A proline at the start of a leucine-rich helix marks this binding site on a STAS/SEC14 domain-containing protein from Rufibacter. The binder is a helical minibinder of 76 residues. All structures and binding changes here come from computational prediction, not from measurement.

Target sequence: MKQDTILLQHTALYEITLHTLDQILKLNWVKPPSTADYRSGTLLFLDMIRQYNIKKIMSDNTHRGYPSPLELLWLSHRIIPVLCQTEVQQLAVVVPQDPNHARTLECCLMTSEVCYELQFFYTAADALDWLRKTPSHFNGKAVA

Starting binder: GPSALFEFVEALVKEPKEMLKKNKGGITDEEIELYDWIMKLIQKLPPEEREKIEKSKRYKEFEEAFKKAMEKREKQ

Predicted complex (target, then binder):
Amino acid sequence: MKQDTILLQHTALYEITLHTLDQILKLNWVKPPSTADYRSGTLLFLDMIRQYNIKKIMSDNTHRGYPSPLELLWLSHRIIPVLCQTEVQQLAVVVPQDPNHARTLECCLMTSEVCYELQFFYTAADALDWLRKTPSHFNGKAVA
Amino acid sequence: GPSALFEFVEALVKEPKEMLKKNKGGITDEEIELYDWIMKLIQKLPPEEREKIEKSKRYKEFEEAFKKAMEKREKQ
């Protein structure tokens, strides 16, 4: 039996999975979190990015729900810049299923200053394909 | 581009009035930071989009709610 994924963390709200062959770390929000739970899960994800020296990450927001203004501020000002201090080269974002939530999150990240390649997807499968096909170095084609 | 920034600003001004009503402890440092961020984003808009935001009812309610909350904190 092939062991190419490892469930590193599982709560009622989210899962963190390591794709071992590709060294992709995925955060999957399975239910909408409170702001406090969003922040604690995101910080654990960041800790694991550092622990495993991850270069390729996915944030799956399909079931995350509404990204509040305070969460967007925190994401833009605290998390996005800190990722630039890691080895992360690619961030794949699977957008929320609600189109208005998706557009708000997308616009927030598009207007943030990132130092790694950022791309948006409707499905985790497409996000994984993009992460697997791209070399581990940053190619400079970040979204505007 | 400018349309993404305009849409983002519209989303950001929409909720803060209700957020401040629920805050029994007065305005927080993070809420002040949110206000500052929104104001900086507005200044990055093309003049036509900035004017459209600044004339909107939602923006006027947003600005009034924050200014009132910040003035209250300064007096304390």

Each mutant is built on and compared with the reference, the best design so far, initially the starting binder. Mutated residues always belong to the binder, and the partners they touch belong to the target.

## Mutant 1: Phe8Met, Glu30Asp

Phe8, in the binder's first helix, rests against target Leu72, Cys107 and Cys108. Glu30, in the second, forms a salt bridge with Arg39 and touches Leu70. Predicted affinity decreases. Met8 loses Leu72, while the shorter Asp30 keeps the bridge but loses Leu70. Poorer packing at either position could be responsible.

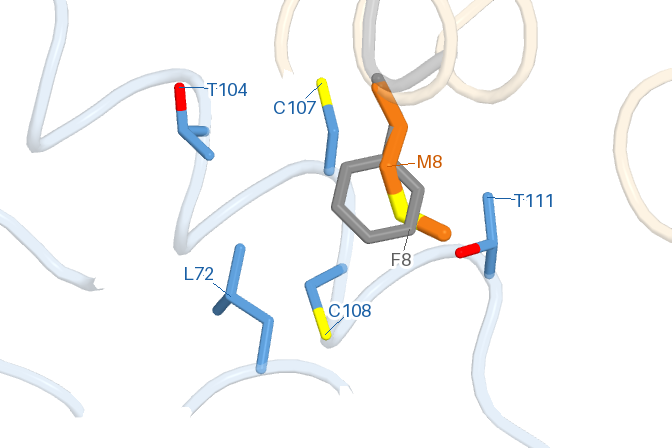
Phe8Met near target Leu72, Cys107 and Cys108, with the old side chain gray, the new one orange and target residues blue. In every panel, a dashed line is a polar contact in that particular model; the text goes by what most predictions agree on, which may be fewer bonds.

## Mutant 2: Ala11Met, Glu30Val

Ala11 grazes Thr104, and Glu30 pairs with Arg39. Predicted binding is weaker. Met11 reaches Arg103 and Thr104, but Val30 cannot form a salt bridge, a loss that may outweigh the added packing.

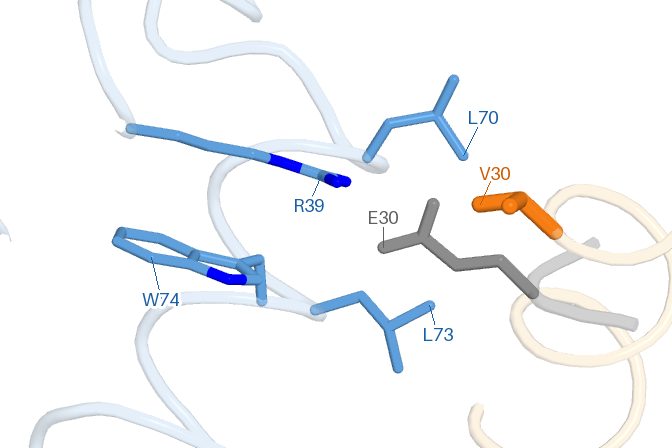
Glu30Val near target Arg39, Leu70 and Leu73.

## Mutant 3: Leu12Ser, Leu34Phe

Both leucines touch Pro69, and Leu34 also meets Leu70 and Leu73. Predicted affinity is much lower. Ser12 leaves the interface and Phe34 loses Leu70, suggesting that this nonpolar patch prefers well-fitted aliphatic side chains.

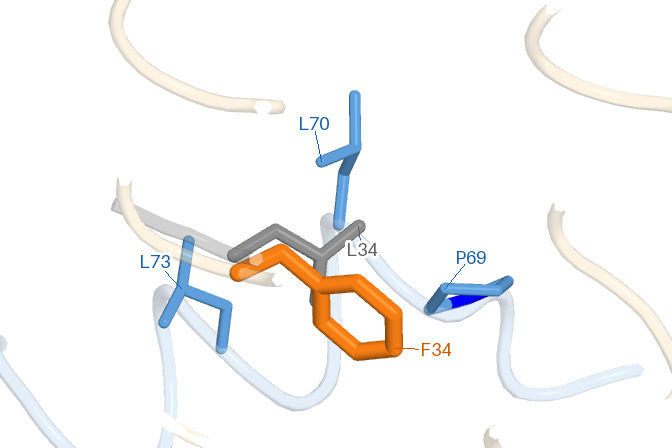
Leu34Phe beside target Pro69, Leu70 and Leu73.

## Mutant 4: Glu7Met, Phe8Tyr

Glu7 forms a salt bridge with Arg103, while Phe8 contacts Leu72, Cys107 and Cys108. The pair is computed to be highly unfavorable. Met7 touches Arg103 and Cys107 without the bridge, and Tyr8 trades Leu72 for Thr111. Its hydroxyl may suit these largely nonpolar surroundings poorly.

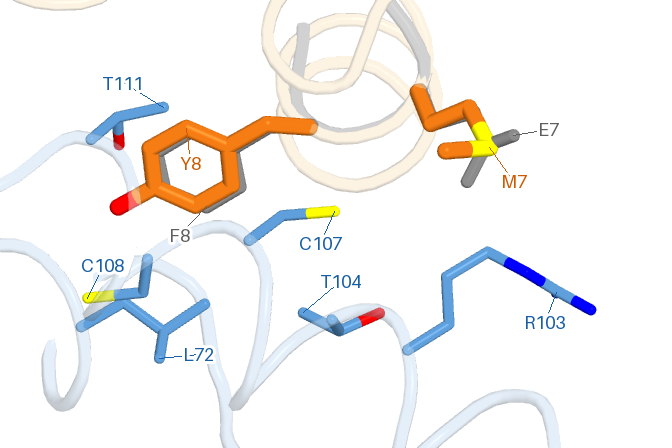
Phe8Tyr and Glu7Met near target Leu72, Arg103, Cys107 and Cys108.

## Mutant 5: Glu7Tyr, Glu33Gln

Glu7 pairs with Arg103, and Glu33 with Arg78 while touching Leu73. Predicted affinity hardly changes. Tyr7 still lies against Arg103 and Gln33 against Leu73. The salt bridges disappear, as does binder Phe8's contact with Leu72, so these interactions seem dispensable.

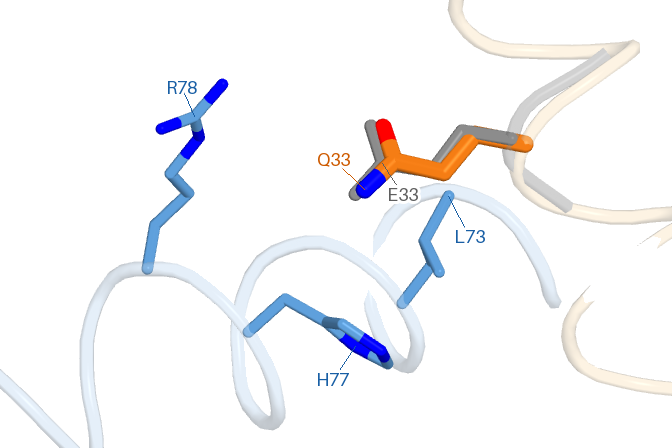
Glu33Gln near target Leu73, His77 and Arg78.

## Mutant 6: Ala4Leu, Trp37Tyr

Ala4 brushes Arg103, Cys107 and Met110, while Trp37 spans Leu72, Leu73, Ser76 and His77. Predicted affinity decreases sharply. Leu4 meets Met110; Tyr37 hydrogen-bonds to Ser76 but loses Leu72, and neighboring contacts rearrange. The new bond probably cannot replace tryptophan's broad surface.

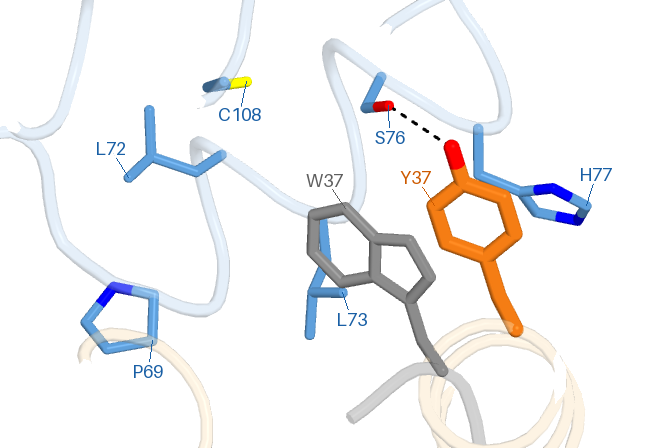
Trp37Tyr against target Leu72, Leu73, Ser76 and His77.

## Mutant 7: Glu30Gln, Glu33Pro

These glutamates pair with Arg39 and Arg78, respectively. Replacing them is predicted to diminish binding greatly. No reliable pose emerges, so new contacts are unknown. Proline may distort the second helix, compounding the loss of charge at position 30.

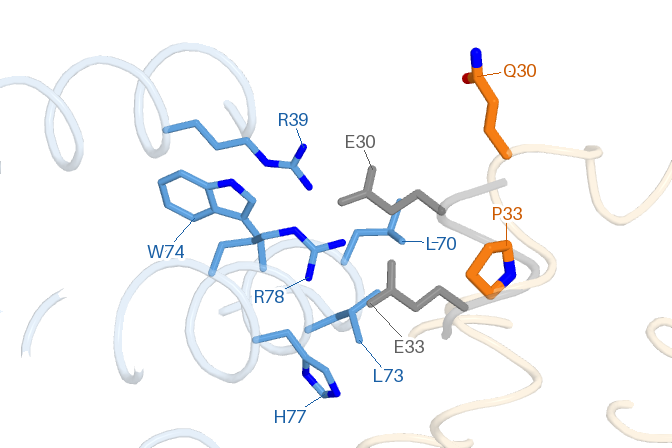
Glu30Gln and Glu33Pro laid onto the reference pose, near target Arg39, Leu73 and Arg78.

## Mutant 8: Phe8Tyr, Glu30Val

Phe8 sits against Leu72, Cys107 and Cys108, and Glu30 against Arg39 and Leu70. Predicted binding is far weaker. The binder shifts, with Tyr8 hydrogen-bonding to the backbone of Pro69 and Leu73, and Val30 only skimming Arg39. Accommodating the hydroxyl while losing the bridge may disturb the fit.

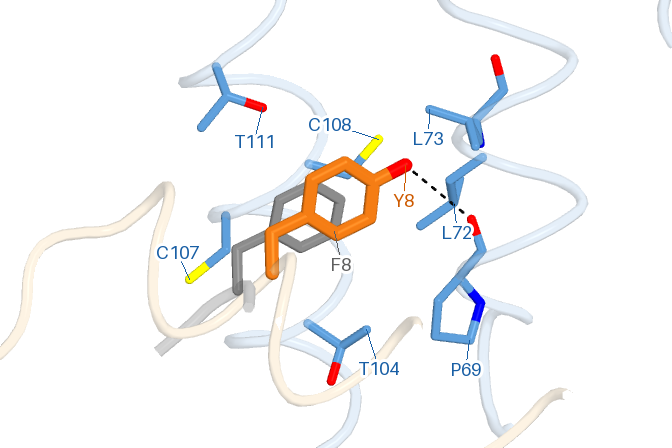
Phe8Tyr among target Pro69, Leu73, Cys107 and Cys108.

## Mutant 9: Glu7Leu, Asn23Ala

Glu7 pairs with Arg103, whereas Asn23, in a loop, has no lasting target contact. Predicted binding stays about the same. Leu7 leans on Arg103, Ala23 remains uninvolved, and binder Phe8 loses Leu72. Charge again appears unnecessary at position 7.

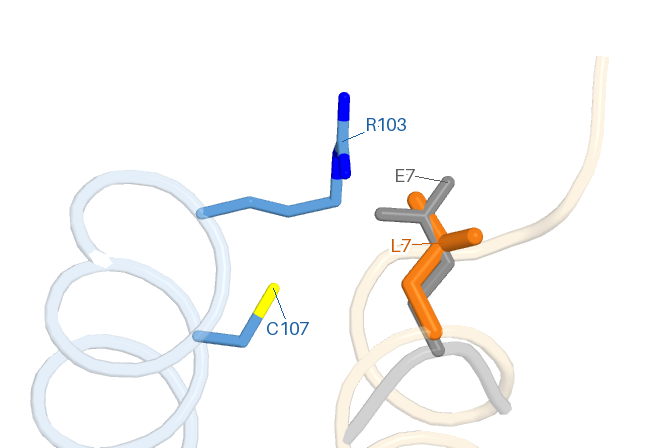
Glu7Leu beside target Arg103 and Cys107.

## Mutant 10: Glu30Gln, Trp37Phe

Glu30 bridges to Arg39, and Trp37 covers Leu72, Leu73, Ser76 and His77. This mutant is computed to be strongly unfavorable. Gln30 hydrogen-bonds to Arg39, Phe37 loses Leu72 and Ser76, and the pose moves, drawing binder Leu34 off Pro69 and Leu70. The original charge and larger ring may both help seat the second helix.

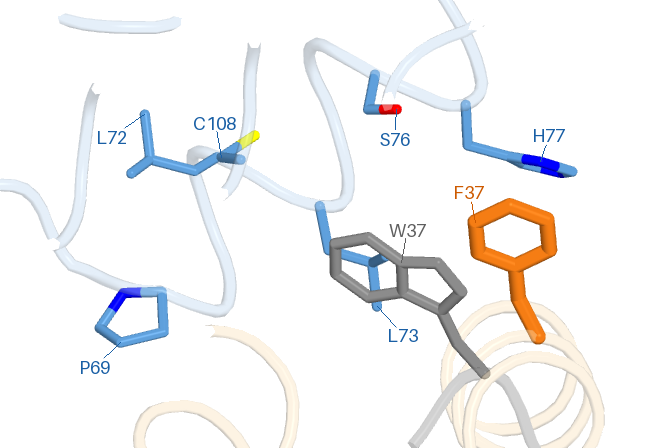
Trp37Phe near target Leu72, Leu73, Ser76 and His77.

## Mutant 11: Leu5Phe, Phe8His

Leu5 touches Thr111, next to Phe8's site on Leu72, Cys107 and Cys108. Predicted affinity is far lower. Phe5 retains Thr111 and His8 retains the cysteines. The modest contact changes explain little, though histidine's polarity or the bulk at position 5 could be costly.

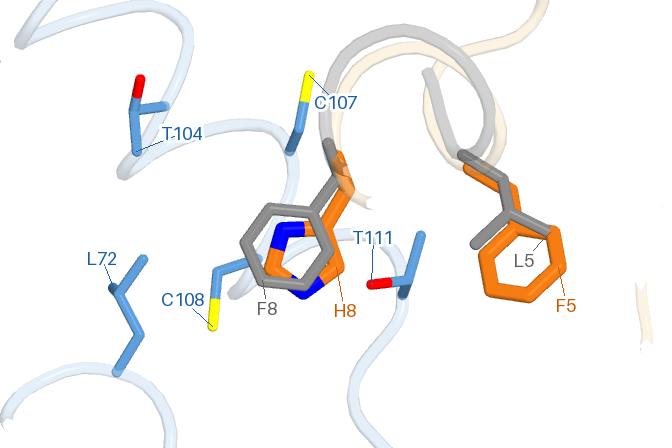
Phe8His and Leu5Phe near target Cys107, Cys108 and Thr111.

## Mutant 12: Glu7Ala, Glu15Arg

Glu7 pairs with Arg103, and Glu15 lies against Tyr66 in a target loop. The mutations are computed to be roughly neutral. Both new side chains make only glancing contact, suggesting that neither glutamate is essential.

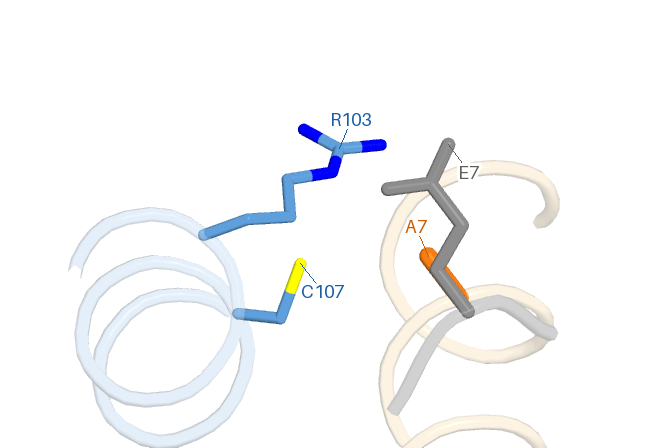
Glu7Ala beside target Arg103 and Cys107.

## Mutant 13: Ala4Pro, Lys52Ile

Ala4 lightly touches Arg103, Cys107 and Met110; Lys52, in the third helix, has no stable partner. Predicted affinity increases, and this mutant becomes the reference. Pro4 settles against Met110, while Ile52 stays off the interface. Proline is often tolerated near a helix's start and may add useful packing, but either mutation could supply the gain.

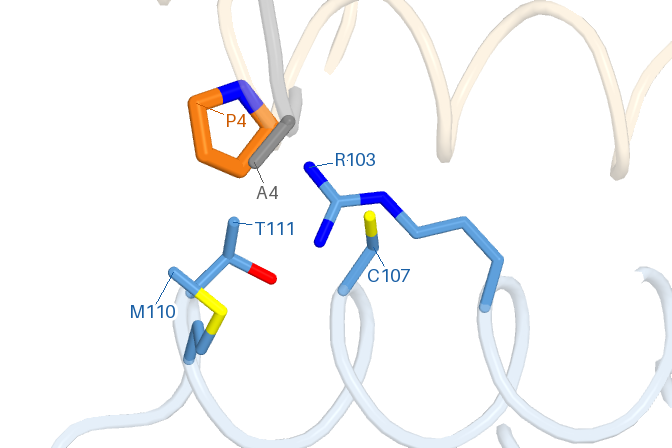
Ala4Pro near target Arg103, Cys107 and Met110.

## Mutant 14: Pro4Ile, Glu30Arg

Pro4 contacts Met110, and Glu30 pairs with Arg39. Predicted binding is much weaker. The binder cannot be placed with confidence, but repulsion between its Arg30 and target Arg39 is a plausible cause.

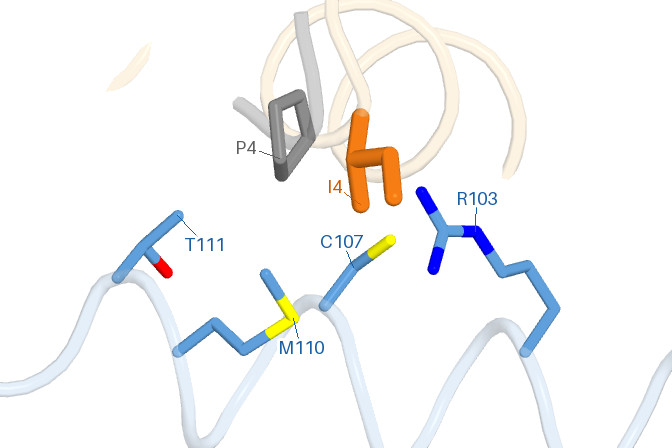
Pro4Ile laid onto the reference pose, near target Cys107 and Met110.

## Mutant 15: Leu5Met, Leu12Asp

Leu5 rests on Thr111 and Leu12 on Pro69. Predicted affinity decreases steeply. The pose is too uncertain to read contacts from, although burying aspartate's charge against Pro69 would probably be costly.

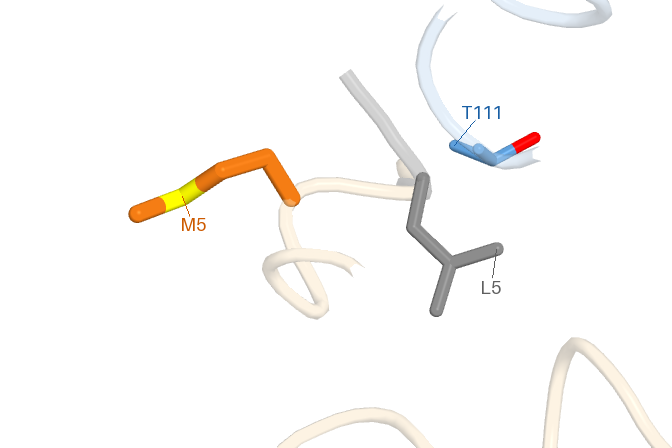
Leu5Met laid onto the reference pose, beside target Thr111.

## Mutant 16: Glu15Val, Glu31Ile

In the current reference, Glu15 touches Tyr66 and Pro69, and Glu31 touches Leu70. The pair is predicted to diminish binding. Val15 keeps only Pro69, and Ile31 loses its contact. Beyond packing, these beta-branched residues may be less comfortable in helices.

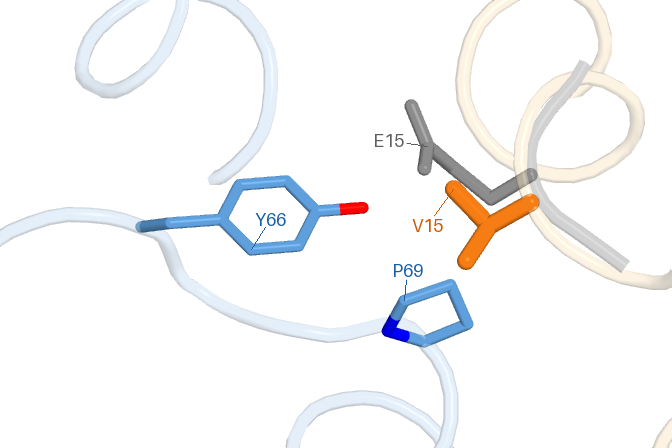
Glu15Val beside target Tyr66 and Pro69.

## Mutant 17: Pro4Tyr, Glu31Phe

Pro4 meets Met110, and Glu31 meets Leu70. Predicted affinity is lower. Tyr4 spreads across Arg103, Glu106, Cys107 and Met110, and Phe31 keeps Leu70, so the contacts do not explain the decline.

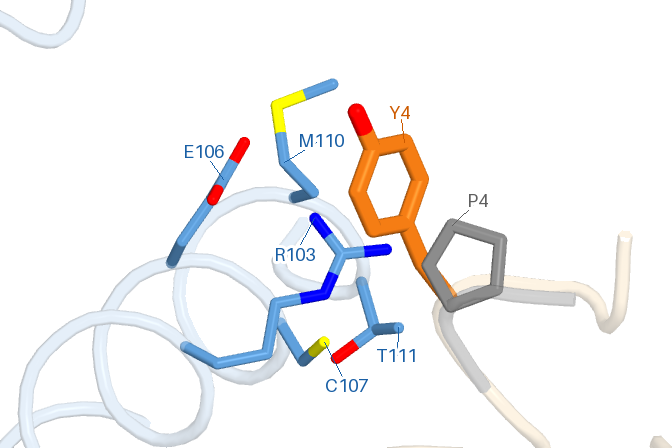
Pro4Tyr against target Arg103, Glu106, Cys107 and Met110.

## Mutant 18: Pro16Thr, Ile32Glu

Neither Pro16, in the first helix, nor Ile32, in the second, consistently touches the target. Predicted binding is stronger, and both mutations join the reference. Thr16 just grazes Pro69, Glu32 has no partner, and binder Glu31 loses Leu70. Contacts offer little explanation; removing a proline within a helix or making an outer position polar may stabilize the binder.

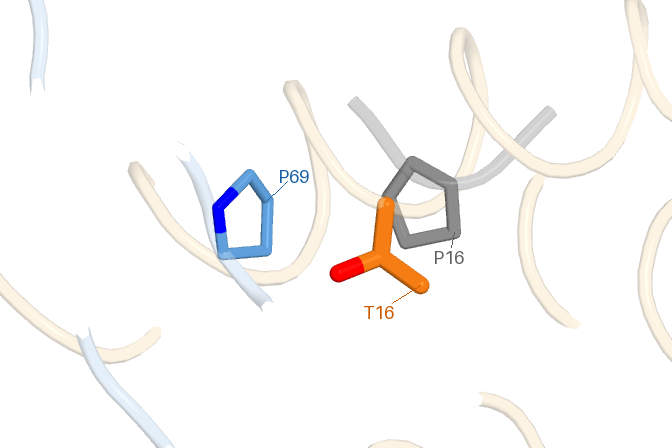
Pro16Thr near target Pro69.

## Mutant 19: Pro4Met, Glu7Phe

Pro4 touches Met110, while Glu7 bridges to Arg103 and contacts Cys107. Predicted affinity is essentially unchanged, and the reference stands. Met4 adds Cys107, and Phe7 lies against Arg103 and Cys107. Binder Leu5 loses Thr111 and binder Phe8 loses Leu72, so gains and losses may be small or offsetting.

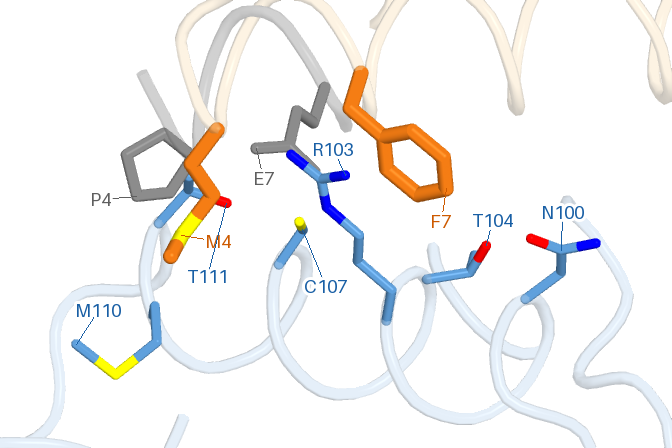
Pro4Met and Glu7Phe near target Arg103, Cys107 and Met110.

## The resulting design

The best design is mutant 18, which carries Ala4Pro, Pro16Thr, Ile32Glu and Lys52Ile. Its predicted affinity is higher than the starting binder's, and its interface is confidently modelled.

Final binder: GPSPLFEFVEALVKETKEMLKKNKGGITDEEEELYDWIMKLIQKLPPEEREIIEKSKRYKEFEEAFKKAMEKREKQ

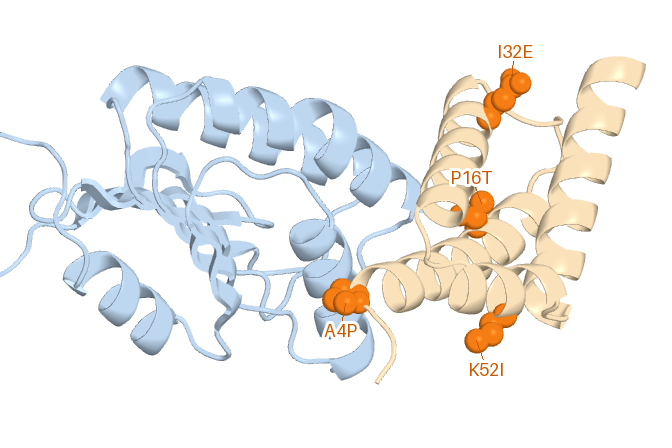
The final complex, with the target pale blue, the binder pale orange and side chains that differ from the start as orange spheres.

## What this target wants

The predictions favor a nonpolar core on the binder: Phe8 against target Cys107 and Cys108, Leu12 on Pro69, Leu34 across Pro69, Leu70 and Leu73, and the broad ring of Trp37 over Leu72, Leu73, Ser76 and His77. Beside it, they favor glutamate at position 30, long enough to touch Leu70 while pairing with Arg39. Every mutant altering one of these positions fares worse, although paired mutations leave each residue's share uncertain.

Binder position 7 accepts varied side chains without its salt bridge, position 33 tolerates glutamine, and position 4 accommodates proline or methionine against target Met110. The predictions favor leaving the core intact and adjusting residues at or beyond its edge. They argue against polar groups at binder positions 8 and 12, smaller rings at 37, a lost or reversed charge at 30, and proline in the middle of an interface helix.